Substitutions in a minibinder against a PBECR2 nuclease fold protein

The target is a PBECR2 nuclease fold domain-containing protein from Lachnospiraceae.

Target sequence: MNILDLIKSNTKCLSLGTLPDDLIAFVTDKDPQIGSLLAKKKDILFWKDRLQHIELHKDDFFSDALYLTCLEDIPDIICQPDYVSIHPKRNSISFIKTYTQNISVAVRITTDGRLAVRTMYPITDAQLSDYLIKKRAWEYPKEI

Starting minibinder sequence: MEELIRDLRRQNEAFIERLRRADPEEARVYERIFERRRRNVRRLLERLGEVREYEVTLEFRVEGDRVIIEVQVLRIVPAQ

Predicted structure:
Amino acid sequence: MNILDLIKSNTKCLSLGTLPDDLIAFVTDKDPQIGSLLAKKKDILFWKDRLQHIELHKDDFFSDALYLTCLEDIPDIICQPDYVSIHPKRNSISFIKTYTQNISVAVRITTDGRLAVRTMYPITDAQLSDYLIKKRAWEYPKEI
Amino acid sequence: MEELIRDLRRQNEAFIERLRRADPEEARVYERIFERRRRNVRRLLERLGEVREYEVTLEFRVEGDRVIIEVQVLRIVPAQ
């Protein structure tokens, strides 16, 4: 079952799997405290009620086709991002992947290490550039 | 596809040239963002298969008293 299938389903929550070990290592290098929570390797959860929150950003996407593509791609955005932004005060990580727009998926981490998708929205190149310059986000090196 | 990537590169290079004069560090950051976008757009087009049409546009925003041009690359209409 993928995220789009939740719309028609009675299921309230979907597991997106776990973070890859090399992505956990990357985050741990940037923030050891967040990294220690990720090391518990708990599932990334997507609750059905998040669809309503994400839909509030739909009009910020260049097209409905892009919105649906990115929504379906949320697991890949999280597990194979182009950039990672860490927000330690909120115990959250933003996983960013560049399509025609830069798409950010915000994930919250509880103190016991559970992961939950909070929202998805596009960010501008200016916002991304600012994050990179201020060391609030980093390129994730995953060229294969 | 190659025409689209060439149009993207042309617009990206024009923006970078202007930015490099004002802020070389920011220009290097944008250059890497643009390089990644061009590569990812190529993969996106391969995923979508045939492309019926595409549009490359420049978009801008106002930040204080400055106009910042953000390259907005692509509206793709798949064949299906």

Every structure and binding outcome described here is a computed prediction, not a measurement.

The first variant, V29S, likely makes the binder looser than the starting design, which remains the incumbent, the best design so far and the basis for the next variant. Val29, in the binder's second helix, rests against Ser129, Leu132 and Ile133 of a target helix. Serine hydrogen bonds to Ser129 and still touches Ile133, as binder Glu25 now does too, but it loses Leu132. The new polar contact apparently does not repay the lost hydrophobic packing.

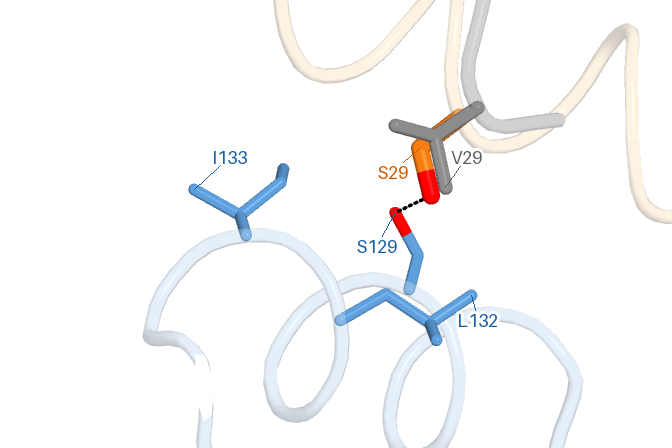
V29S beside target Ser129, Leu132 and Ile133, with the old side chain gray, the new one orange and target residues blue. Dashes in these pictures mark polar contacts in a single prediction; the discussion ignores those that don't recur across predictions.

Following N12Y and Y30M together, predicted binding is reduced. Position 12, in the binder's first helix, makes no lasting target contact either way. Tyr30, in the second helix, lies against target Asp125 and Ser129 and hydrogen bonds to the Ala126 backbone, whereas methionine keeps only Asp125. Binder Arg37 also loses its hydrogen bond to target Asn102, while binder Tyr54 meets target Thr100. Thinner packing at position 30 is a plausible cause, though the substitutions are not separated.

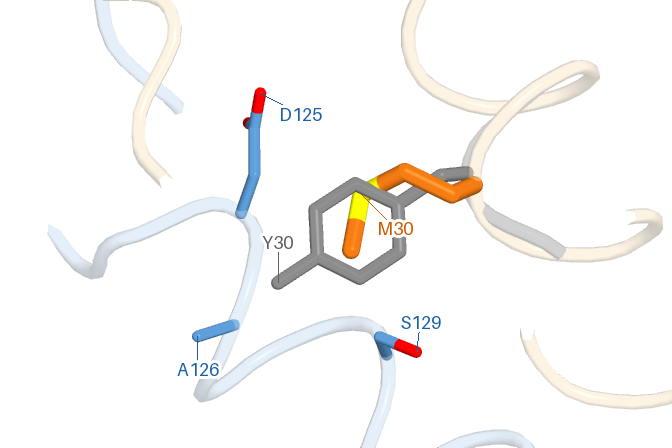
Y30M beside target Asp125, Ala126 and Ser129.

The prediction for I33L with R37N is a large loss of binding. In the incumbent's second helix, Ile33 nestles against target Leu128, Ser129 and Leu132. Arg37 lies along target Thr98 and Thr100, hydrogen bonds to Asn102 and the Thr100 backbone, and forms a salt bridge with Asp125. Short, neutral asparagine is unlikely to reproduce that network, but the variant cannot be placed reliably on the target, and either substitution may contribute.

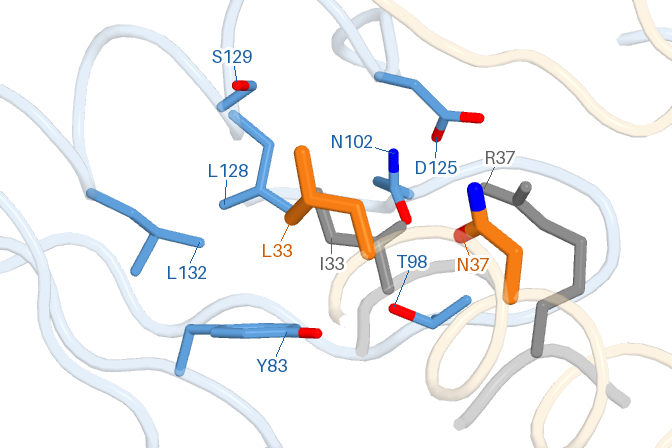
I33L and R37N laid onto the earlier pose, near target Thr98, Asn102, Asp125, Leu128 and Leu132.

Relative to the incumbent, I68V seems to leave predicted complex formation about the same, and it is not kept. Ile68, in the binder's second strand, has no persistent target contact. Valine grazes target Ala126, while binder Glu70 parts from target Thr124. These peripheral changes appear to matter little.

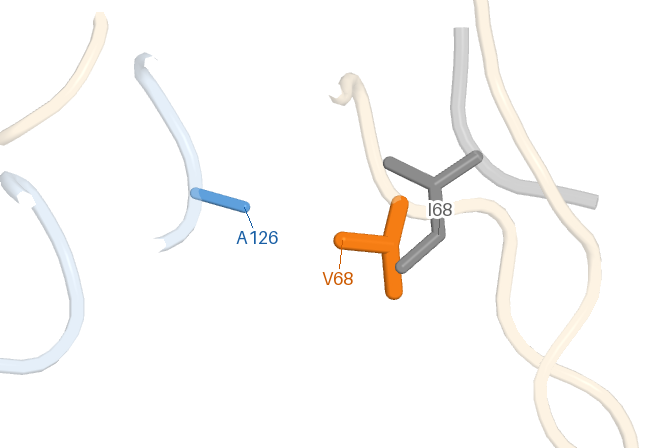
I68V beside target Ala126.

Y30I with R37Y is predicted to make the binder much looser. No dependable model of the complex results. Isoleucine removes the ring that covers target Asp125 and Ser129, and tyrosine removes the positive charge paired with Asp125, so either could be responsible.

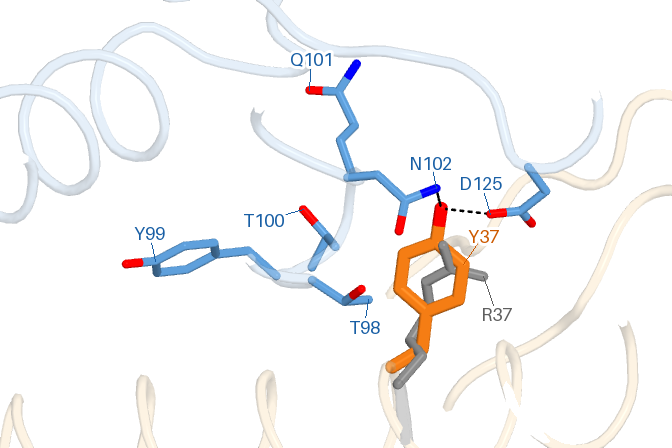
R37Y beside target Thr98, Thr100, Asn102 and Asp125.

Following I33V and V71Y, computed binding is sharply reduced, and the binding geometry becomes uncertain. Valine shortens the side chain facing target Leu128, Ser129 and Leu132. Tyrosine adds bulk in the second strand, where Val71 only brushes target Asp125. Underfilling at one site and crowding at the other are both possible.

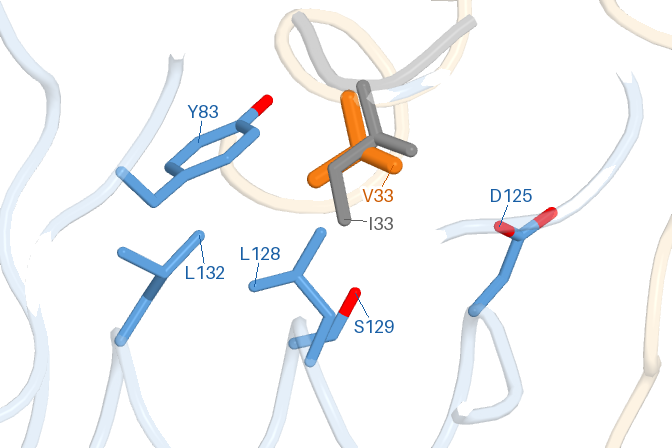
I33V beside target Tyr83, Leu128, Ser129 and Leu132.

The binding prediction for E26F alone is a large loss. Glu26, in the second helix, leans on target Ile133, a hydrophobic neighbor that might seem to suit phenylalanine. Yet the variant has no well-defined position on the target, and the contacts do not explain why.

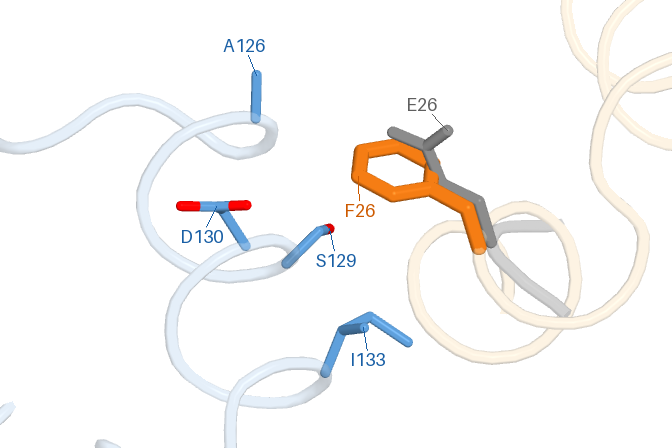
E26F beside target Ala126, Ser129, Asp130 and Ile133.

Relative to the incumbent, R32K with R47W seems to strongly disfavor the modelled complex, leaving no trustworthy arrangement of the partners. Both arginines form salt bridges from the second helix, Arg32 with target Glu139 and Arg47 with target Asp73. Lysine keeps the charge with less reach, while tryptophan abandons it. Weaker pairing with these acidic residues is a reasonable inference.

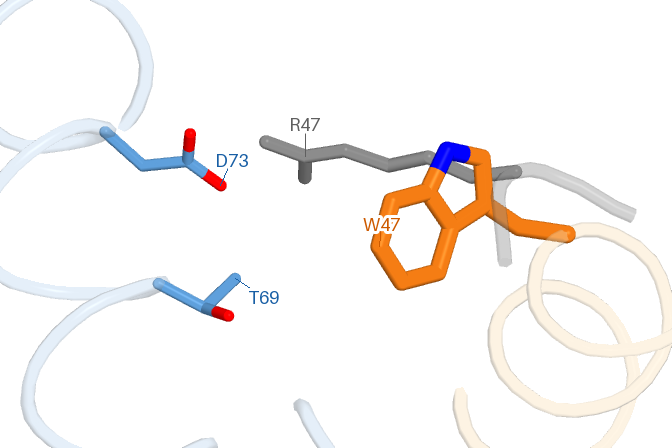
R47W laid onto the earlier pose, near target Thr69 and Asp73.

L48W is predicted to make the binder tighter, and this variant becomes the incumbent. Leu48, in the second helix, has no sustained contact with the target. Tryptophan reaches Ala65 and Leu66 on a target helix and hydrogen bonds to Thr69. Binder Pro78 also settles against Ala65, while binder Glu70 leaves target Thr124. The indole probably suits this patch because it offers both a broad nonpolar face and an NH donor, extending the interface.

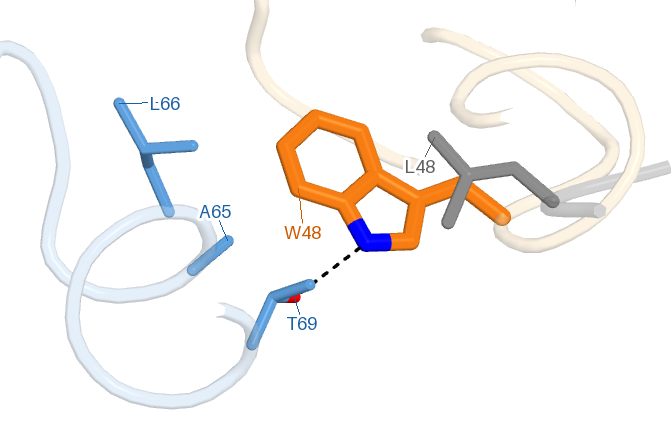
L48W beside target Ala65, Leu66 and Thr69.

Following V29Y and R37Y, predicted binding falls far below that of the new incumbent, and the binder has no reliable placement. Tyrosine may be too bulky where Val29 meets the target helix. At position 37 it cannot supply the charge or multiple hydrogen bond donors of arginine, which in this incumbent also engages the backbone of target Tyr99.

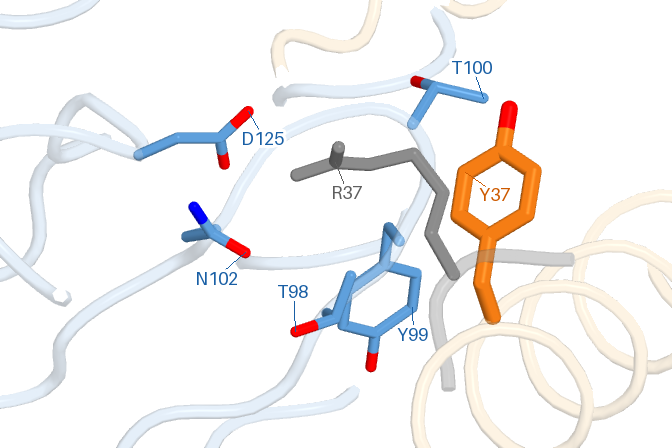
R37Y beside target Thr98, Tyr99, Thr100, Asn102 and Asp125.

The computed binding outcome for R37M with R75K is a large loss, with no credible bound arrangement. Methionine keeps a long flexible chain but lacks arginine's polar end. Arg75, in the second strand, lies against target Phe62, so its replacement may also count. Still, the losses accompanying asparagine, tyrosine and methionine at position 37 together suggest that the guanidinium group matters there.

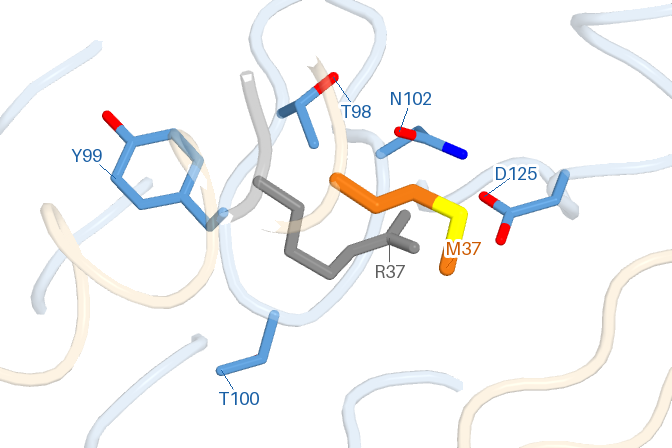
R37M laid onto the earlier pose, near target Tyr99, Thr100, Asn102 and Asp125.

Relative to the incumbent, Y30F with V73N seems to strongly favor predicted complex formation, and both are carried forward alongside L48W. Phe30 keeps the ring against target Asp125 and Ser129 but gives up the hydrogen bond to Ala126. In the second strand, Asn73 only skims target Phe62, where valine sat closely. Meanwhile binder Leu74 gains contact with Phe62, and binder Gln72 hydrogen bonds to Asp125. The tyrosine hydroxyl appears dispensable here, and the strand may be better seated, but neither substitution can take sole credit.

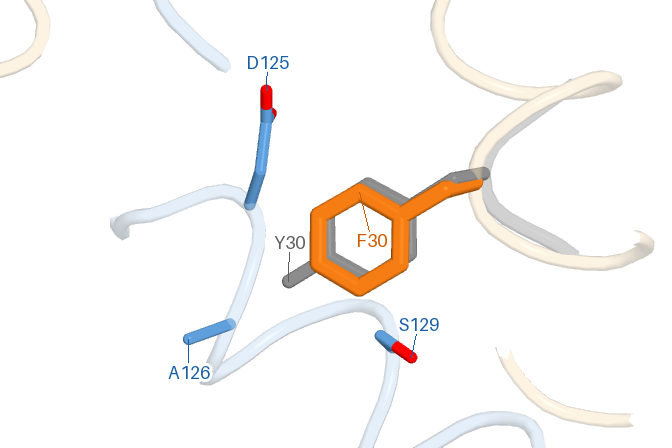
Y30F beside target Asp125, Ala126 and Ser129.

F30M is expected to make the binder looser than this incumbent. Methionine again touches target Asp125 but misses Ser129, and binder Arg36 now sits near the like charge of target Lys142. This single substitution supports the inference that a flat ring covers this stretch of target helix better than a flexible chain.

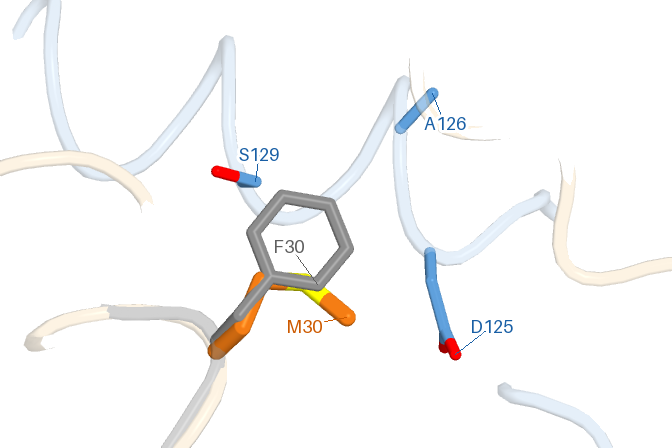
F30M beside target Asp125, Ala126 and Ser129.

Following P78W, modelled binding is greatly reduced. Pro78, in the second strand, fits against target Ala65, whereas tryptophan finds no stable partner. Binder Leu74 loses target Phe62, although binder Leu44 gains target Tyr99. Proline's compact shape or backbone restraint may help hold the strand against the target.

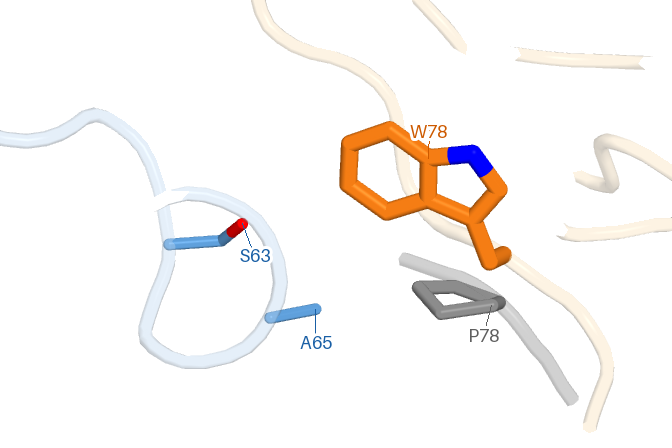
P78W beside target Ser63 and Ala65.

The prediction for E26K with F30G is a large loss of binding. Lys26 still touches target Ile133, but Gly30 loses the ring's contacts. The hydrogen bonds from binder Arg37 to the target Tyr99 backbone and from binder Gln72 to target Asp125 also disappear. Glycine probably leaves a gap and may weaken the helix, though the charge reversal at position 26 could contribute.

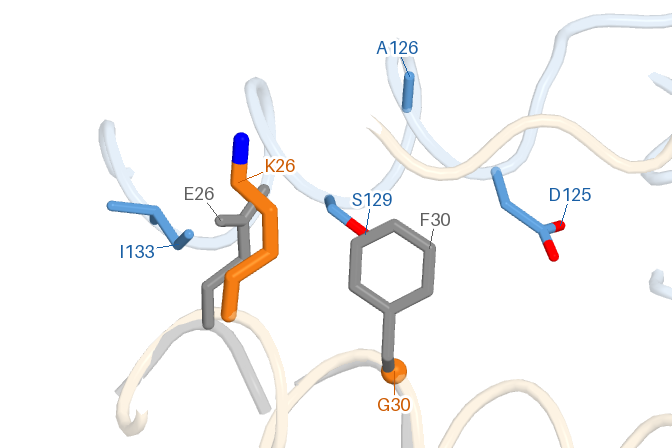
E26K and F30G beside target Asp125, Ala126, Ser129 and Ile133.

Relative to the incumbent, L44K with W48F seems to strongly disfavor the predicted complex. Leu44, in the second helix, lightly touches target Thr69, Tyr99 and Thr100, while Trp48 engages Ala65, Leu66 and Thr69. Neither replacement holds a target contact. The binder shifts, separating its Val41, Arg47 and Gln72 from target Thr100, Asp73 and Asp125, respectively. Phenylalanine lacks the indole's reach and donor, and lysine brings charge to the interface's edge; either might unseat the binder.

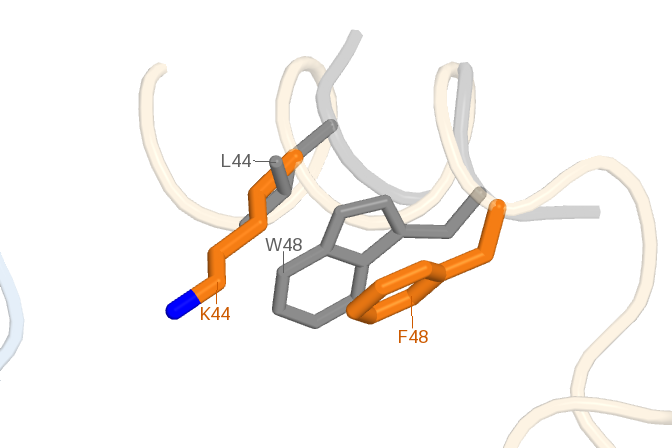
L44K and W48F, with the old binder laid onto the new pose.

The best design overall carries Y30F, L48W and V73N. Its interface is modelled with confidence, and its predicted binding is far better than that of the starting design.

Final sequence: MEELIRDLRRQNEAFIERLRRADPEEARVFERIFERRRRNVRRLLERWGEVREYEVTLEFRVEGDRVIIEVQNLRIVPAQ

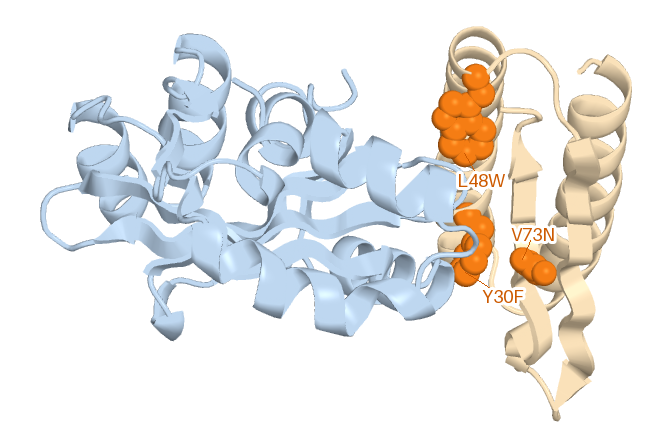
The final complex, with the target pale blue, the binder pale orange and the side chains changed by Y30F, L48W and V73N as orange spheres.

Against this target, the predictions favor a binder whose second helix carries most of the interface. Compact hydrophobic side chains at Val29 and Ile33 and an aromatic ring at position 30 cover the target helix from Asp125 to Ile133, with Glu26 alongside. Tryptophan at position 48, the one substitution that improves predicted binding on its own, extends the interface to target Ala65, Leu66 and Thr69.

The favored polar contacts center on binder Arg37, which links target Asp125 to the segment from Thr98 to Asn102, although it is never substituted alone. Binder Arg32, Arg36 and Arg47 meet the target's acidic residues: Glu139 and Glu143, Asp82 and Glu139, and Asp73, respectively. Binder Asn40 hydrogen bonds to target Asp82 and Thr98, and Val41 rests on Thr100. From the second strand, Gln72 bonds to target Asp125, Leu74 and Arg75 cover Phe62, the Ile76 backbone bonds to Ser63, and Pro78 meets Ala65. Asn73 is supported only in company with Phe30.

The predictions argue against serine at binder position 29, methionine at 30, phenylalanine at 26 and tryptophan at 78. Paired substitutions add less specific warnings against replacing Ile33 or the salt-bridging arginines, placing glycine at 30, and combining lysine at 44 with phenylalanine at 48. Among these variants, added bulk is favored only where it reaches a complementary patch of the target.